The target is a DUF5133 domain-containing protein from unclassified Streptomyces.

Target sequence: MLHPTPGDLRAALSCYADAVIEDERHSTPDTVRRREDTAYTLCVMTGVNEVRQALHTADTLLRTGAPKVTTLPKGGRRSAPTRPKRTDTAAV

Starting minibinder sequence: SFEERLSRTISPESREILRRAIREVKRLMREGKFKEAMKAAVIAGNRLKELNPLASPLHNLAGRDYAIFLAGGDEERLARELEEHVAQWERILA

Computed backbone of the complex, before any changes:
């Protein structure tokens, strides 16, 4: 199972941003494929199947510094799982 | 520090890219063209990274924020972060 580092996430986000900008500026089969590939990479890294959700998940991971990738794709429950705080950051 | 190391190693071409980006981003923000301002920052960051890999954090910060903007992120927060990026660029040139 892949455990992306914060550096990997930041680089993947930047690659996606580049790809979107280039595809919007001058769309070609290569720019479309690059945009799709970078979106797919973000989805794989964050464990979701839609790029908008992947972007939100990546932003959350980078802001909280959480070391573990959670696999709770069933968003909507906020009361049961605790918010990972001090002890759940692998930063120890 | 990153800013000091980059400032000491930055080429004349990269300094010009930063100067143009600062002017363009500030202008676009004054005109209310926030999406265009963020795109300008990403484009500049990419160009800087291509010329000097030590500049990759500038690209990463701009690209991260633009990607979050595309996902509908908080524009007030992102505008403040863009202003911080511009201030960082100014410090690198100082």

All structures and mutation effects described here are computational predictions, not measurements.

## Round 1: A67R

Binder A67, on helix 4, rests against target L13. Replacing it with arginine is predicted to be very harmful, and the starting design remains the baseline. The binder can no longer be placed reliably on the target, probably because a long, charged side chain cannot fit a hydrophobic spot suited to a methyl group.

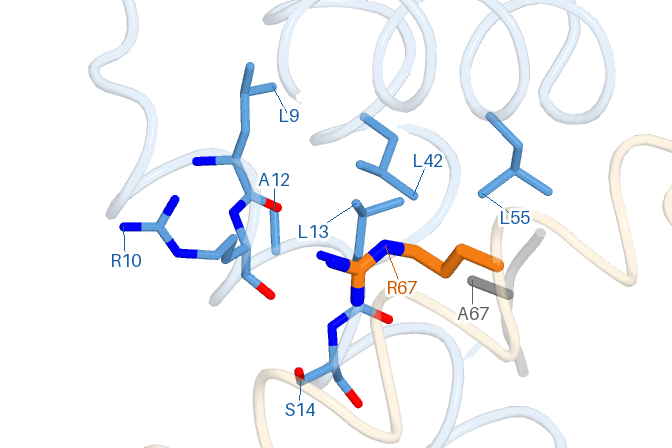
A67R is overlaid on the earlier pose near target L13, S14 and L55, with the old side chain gray, the new one orange and target residues blue. Only one of the repeated predictions is pictured each time, with dashes for its possible hydrogen bonds; the discussion ignores those that don't recur across predictions.

## Round 2: N60D

Binder N60, which hydrogen-bonds to target S14, becomes aspartate. The swap is predicted to be harmless, but brings no gain and is not kept. D60 still reaches S14, through a hydrogen bond involving the backbone, which may explain why little changes.

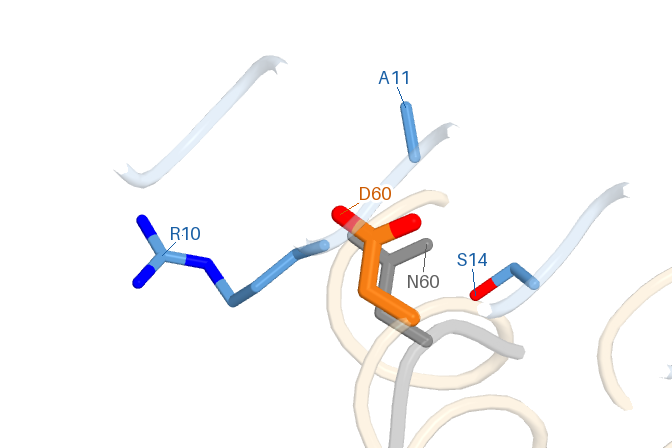
N60D is shown beside target R10, A11 and S14.

## Round 3: I43M and A67W

Binder I43, on helix 3, touches target I21, while A67 meets target L13. Mutating them to methionine and tryptophan is predicted to be severely harmful, so the baseline stands. No reliable arrangement of the complex emerges. Given round 1, crowding at position 67 is the likelier cause, although the two mutations are not separated.

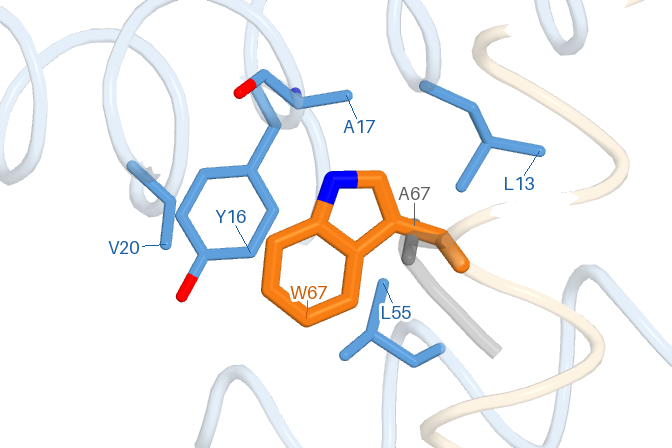
A67W appears among target L13, Y16, A17, V20 and L55.

## Round 4: Y66S and A67Y

This pair removes the binder's Y66 ring from target A17 and I21 and puts a ring at position 67, next to target L13. It is predicted to be very harmful and is dropped. The binder's placement is again uncertain. Neighbors in a helix point about 100 degrees apart, so the relocated tyrosine probably uncovers one patch while crowding another.

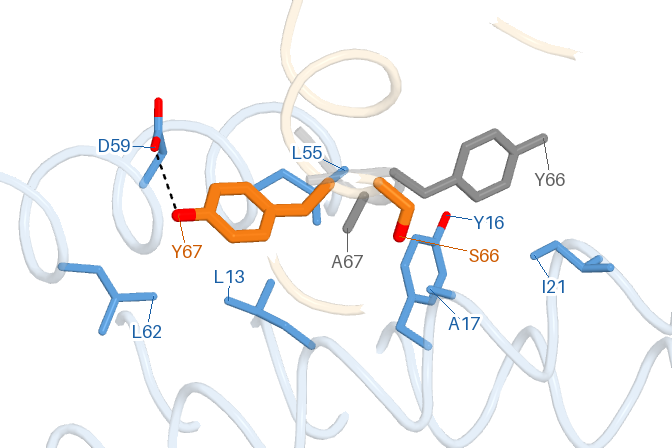
A67Y and Y66S are shown with target residues including L13, A17, I21 and L55.

## Round 5: A71Q and R77G

Binder A71 touches target L55 and makes a backbone hydrogen bond to R52. Binder R77 forms a salt bridge with target D59, close to the like-charged R63. Together, A71Q and R77G are predicted to be harmful, and neither is kept. Q71 still meets L55 but loses the hydrogen bond, and G77 makes no lasting contact. These losses may contribute, as may glycine's tendency to loosen a helix.

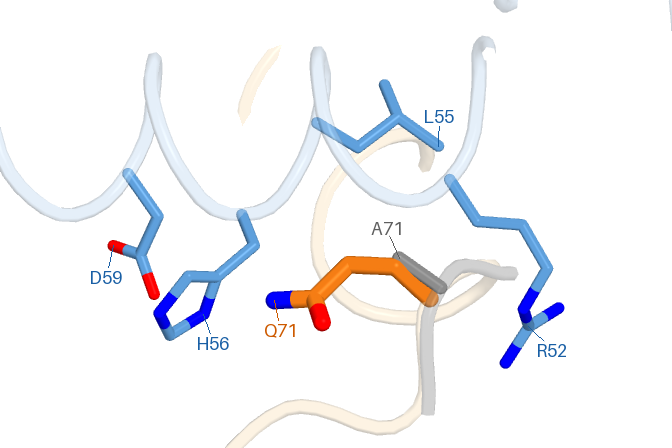
A71Q is drawn with target R52, L55, H56 and D59.

## Round 6: L61E

Binder L61, a helix 4 residue with no consistent target contact, becomes glutamate. This is predicted to be very helpful, and L61E enters the baseline. E61 has no consistent partner either, so contacts do not explain the gain. One possibility is that a charged side chain suits this position's surroundings better than a hydrophobic one.

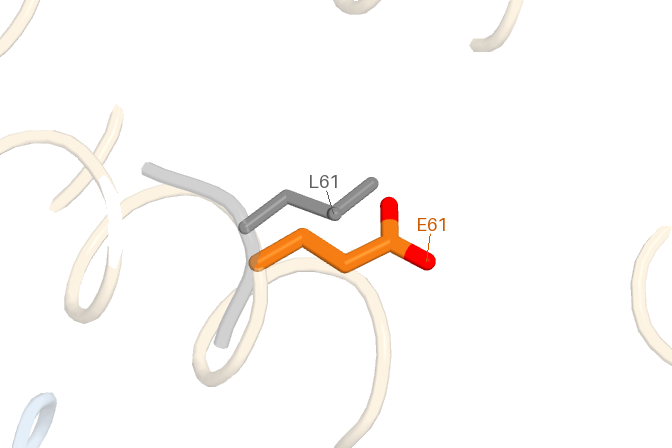
L61E is shown with no target residue near enough to draw.

## Round 7: E3Y and R64N

Binder E3, on helix 1, does not engage the target. Binder R64 lies against target L13 and L62, with its positive charge near target R10. The change to Y3 and N64 is predicted to be helpful, and both join the baseline.

N64 touches target R10 and L13 and hydrogen-bonds to S14 and the R10 backbone. Y3 lies along the target loop at T70 and L72, with a hydrogen bond to the T70 backbone. On the same loop, V69 now meets binder P57, and K68 forms a salt bridge with binder E61. Relief of charge repulsion and a broader hold on the loop could both contribute.

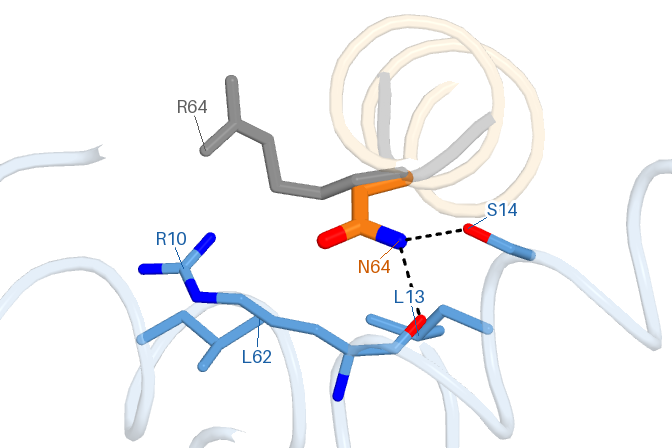
R64N is shown near target R10, L13, S14 and L62, with the old binder overlaid on the new pose.

## Round 8: D65L and G72Y

Binder D65 only grazes target K68, and binder G72 does the same to target R52. Putting leucine and tyrosine there is predicted to be highly harmful, leaving the baseline unchanged. Y72 reaches target H56 and hydrogen-bonds to D59, but L65 has no regular partner and binder Y3 loses the loop at T70 and L72. The local gain seems to be outweighed by losses elsewhere, and either mutation could be responsible.

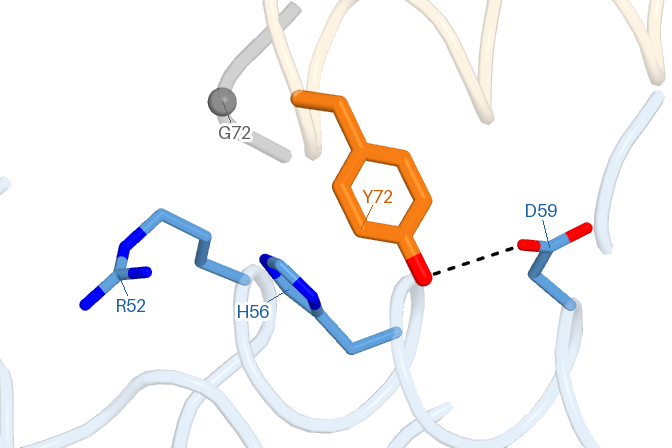
G72Y appears beside target R52, H56 and D59.

## Round 9: K35E and I43S

On binder helix 3, K35 brushes target E24 and I43 leans on target I21. Substituting glutamate and serine is predicted to be neutral, and the pair is not adopted. E35 sits near the like-charged E24, and S43 only skims target R25. Binder N46 gains a hydrogen bond to target D18, while binder Q88 loses one to the target T70 backbone. These changes may offset each other, or this edge of the interface may simply be forgiving.

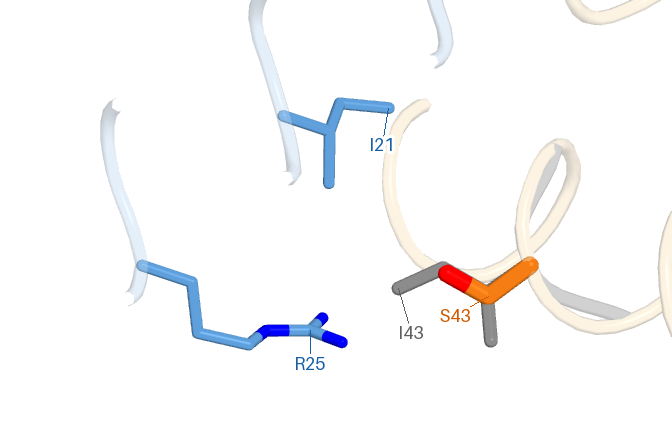
I43S is shown with target I21 and R25.

## Round 10: L70W

Binder L70 sits against target V20. A tryptophan here is predicted to be very harmful, so leucine stays. W70 still touches V20, but binder Y3 and Q88 both lose target L72, and Q88 loses its hydrogen bond to the target T70 backbone. The bulky, rigid ring may alter how the binder seats, at a cost to the loop contacts.

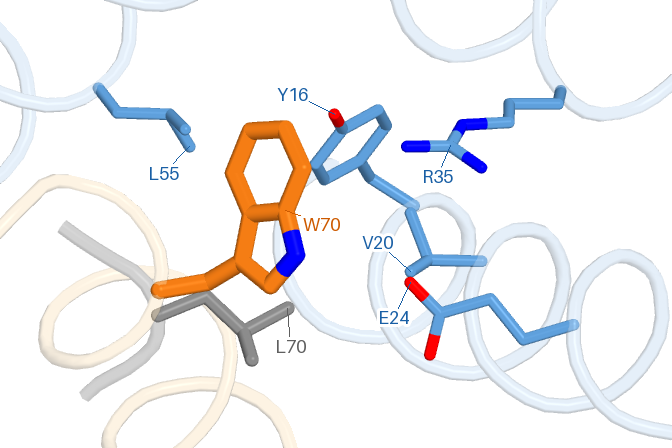
L70W is drawn among target Y16, V20, E24, R35 and L55.

## Round 11: N64A and G72T

Binder N64 touches target R10 and L13 and hydrogen-bonds to S14 and the R10 backbone, while G72 is just within reach of target R52. Alanine and threonine at these positions are predicted to be helpful together, and both are carried forward.

A64 keeps the R10 and L13 contacts without the hydrogen bonds, and T72 lightly brushes target H56 and D59. Binder H59 now rests on target S14, and binder N60 on R10 and A11. A smaller residue at 64 may let the helices settle closer, and both replacements favor a helix more than the residues they replace. The credit cannot be divided between them.

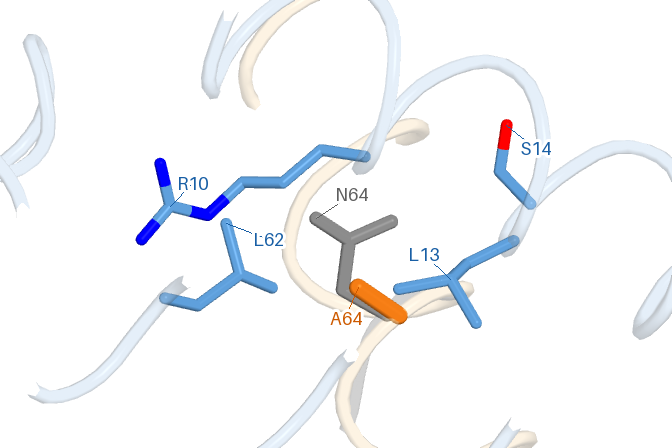
N64A is shown near target R10, L13, S14 and L62.

## Round 12: I43Q and N60W

Binder I43 contacts target I21, and N60 touches target R10 and A11 while hydrogen-bonding to S14. The move to glutamine and tryptophan is predicted to be harmless, and the baseline holds. Q43 retains I21, and W60 retains R10 and A11 but not the hydrogen bond. Binder H59 also slips off S14, and Q88 loses a hydrogen bond to target T70. Both mutated sites appear to have room for varied side chains.

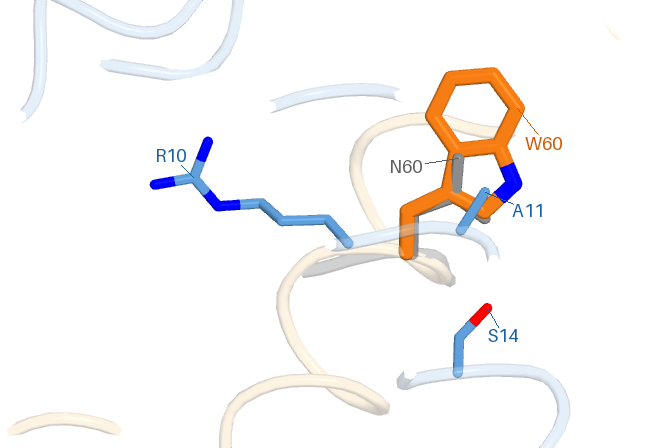
N60W appears with target R10, A11 and S14.

## Round 13: Y66V and L70M

Binder Y66 covers target A17 and I21, and L70 covers V20. Changing them to valine and methionine is predicted to have little effect, and neither is retained. V66 reaches only A17, but M70 spans A17, V20 and I21. Binder helix 3 gains contacts with target D18 and R25, while binder H59 and Q88 stop resting on S14 and L72, respectively. Flexible methionine plausibly covers the surface that tyrosine vacates.

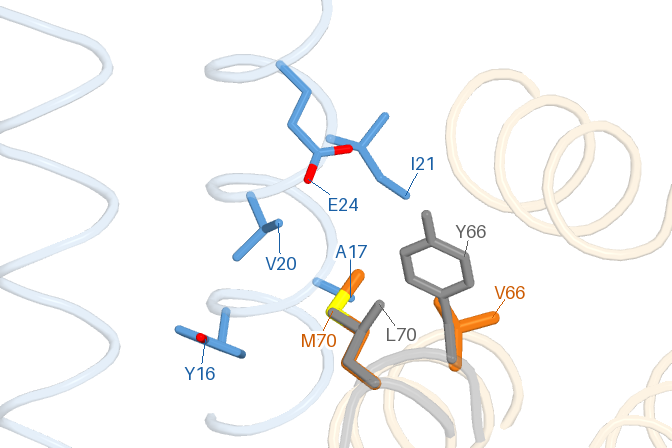
L70M and Y66V are shown with target Y16, A17, V20, I21 and E24.

## Round 14: G63N and R91W

Binder G63 faces target L13, S14 and A17 with only faint contact, and R91, on helix 5, touches target L72. Introducing asparagine and tryptophan is predicted to be very harmful, so the pair is discarded.

N63 hydrogen-bonds to target S14 and D18 and presses on A17, while W91 meets the target's L72, P73 and R77. However, binder H59 no longer rests on S14, nor N60 on R10 and A11. A side chain at 63 may wedge the helices apart, though an effect of W91 cannot be excluded.

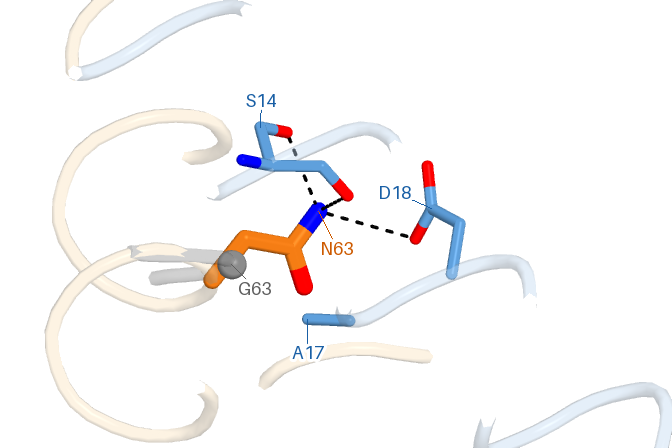
G63N is drawn beside target S14, A17 and D18.

## Round 15: E61L and D65P

In the current baseline, binder E61 touches target K68 and hydrogen-bonds to T70, while D65 grazes K68. Leucine at 61 with proline at 65 is predicted to be strongly harmful, and the baseline is unchanged. Neither new residue holds a target contact, the binder shifts, and its Y3 loses the loop. The pair reverses round 6 and puts proline, which lacks a backbone amide hydrogen, inside a helix, so both changes probably contribute.

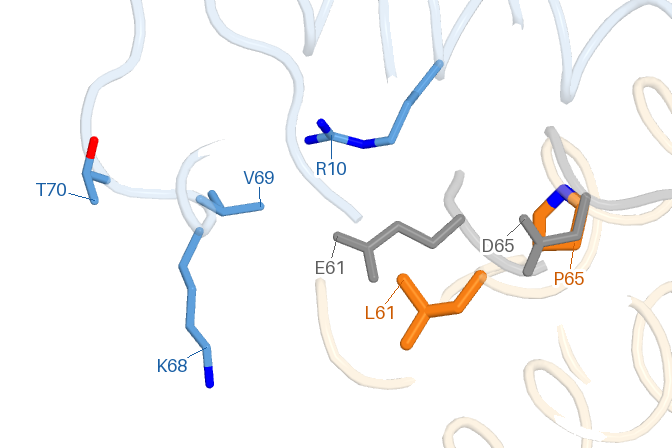
E61L and D65P appear with target R10, K68, V69 and T70.

## Round 16: A71L

Binder A71, now in contact with target L55 and H56, becomes leucine. The larger residue is predicted to be harmless but is not adopted. L71 keeps both neighbors and adds target R52, including a backbone hydrogen bond, while binder I68 loses target L13. There seems to be room here, with no net reward for filling it.

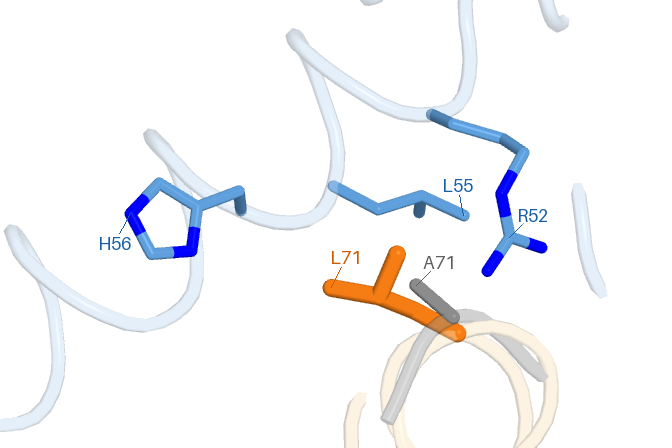
A71L is shown against target R52, L55 and H56.

## Round 17: E61A and A67K

Binder E61 engages target K68 and T70, and A67 sits on target L13. Replacing them with alanine and lysine is predicted to be very harmful, and both are rejected. The modelled complex is too uncertain for its contacts to be read. Lysine probably fails as the other large residues at 67 do, and losing the glutamate may add to the cost.

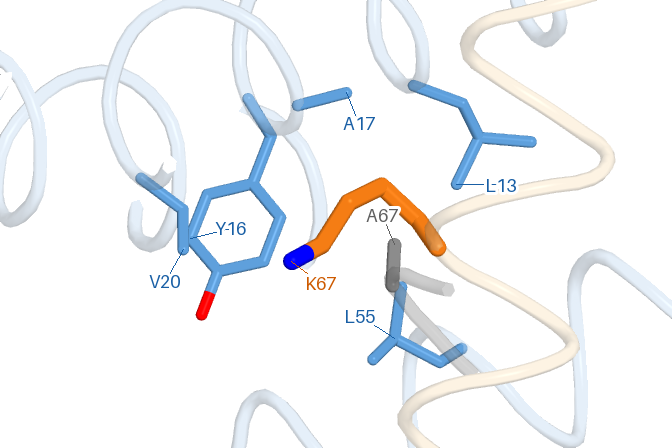
A67K is drawn among target L13, Y16, A17, V20 and L55.

## Round 18: R77E

Binder R77 pairs with target D59 and lies near target R63. Reversing its charge is predicted to be neutral, so the baseline keeps arginine. E77 forms a salt bridge with R63 instead, and binder E81 gains one with target K68. With opposite charges side by side, the target can apparently offer a partner to either sign.

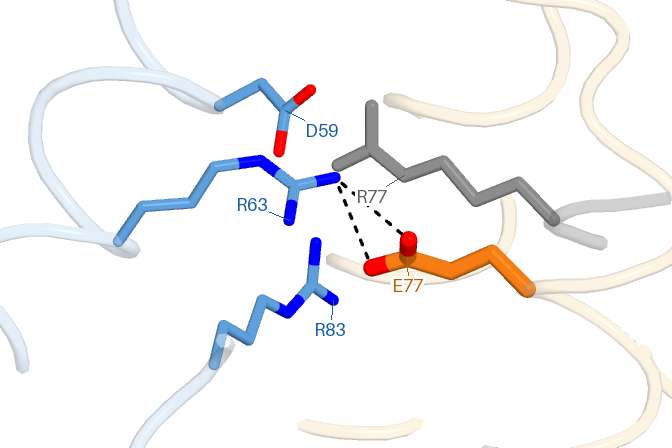
R77E is shown with target D59, R63 and R83.

## Round 19: R77H

The same binder arginine, bridged to target D59, now becomes histidine. This mutation is predicted to be harmless and does not replace the baseline. H77 makes no persistent target contact, while binder E81 again pairs with target K68. The salt bridge at 77 therefore looks dispensable, or at least replaceable.

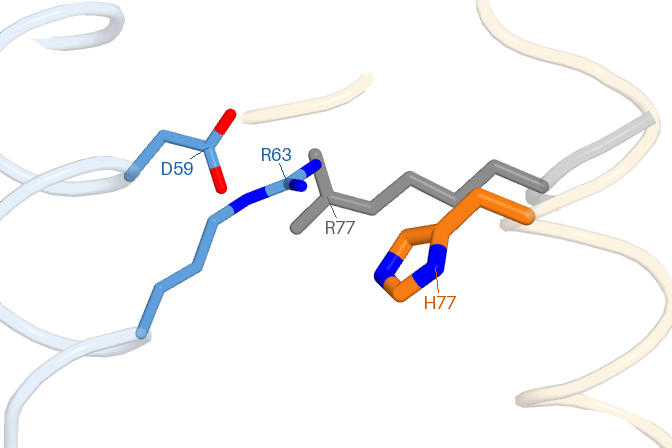
R77H appears near target D59 and R63.

## The best design

The best design is the baseline set in round 11, which differs from the start by E3Y, L61E, R64A and G72T. Its interface is modelled with confidence and predicted to be far better than the starting one.

Final sequence: SFYERLSRTISPESREILRRAIREVKRLMREGKFKEAMKAAVIAGNRLKELNPLASPLHNEAGADYAIFLATGDEERLARELEEHVAQWERILA

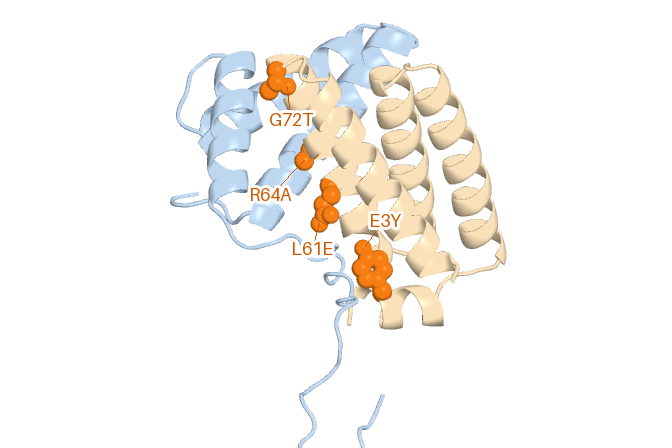
The whole final complex is shown with the target pale blue, the binder pale orange and the side chains that differ from the start as orange spheres.

## What this target wants from a binder

The predictions favor a binder whose helix 4 lies close against the target helix running through R10 to I21, with small residues where the two meet. The case is strongest for binder A67, since every variant with a larger residue there loses a reliable fit. G63 and A64 point the same way, though only through paired mutations.

Around this center, the favored designs cover target A17, V20 and I21 with hydrophobic side chains at binder 66 and 70, either tyrosine with leucine or valine with methionine. Alanine or leucine at binder 71 meets target L55 and H56, and binder H59 supplies a hydrogen bond to target D18.

The predictions also favor a hold on the target loop from K68 to L72. Glutamate at binder 61 is the one individually isolated gain, and in the final model it joins binder Y3 and Q88 in hydrogen-bonding to target T70. Binder positions 43, 60 and 77 tolerate quite different side chains.

They disfavor bulk at binder 67 and tryptophan at 70. With less certainty, because the mutations come in pairs, they also argue against asparagine at 63, arginine at 64, leucine or proline at 65 and tyrosine at 72. New local contacts are not expected to pay if they pry the helices apart or release the target loop.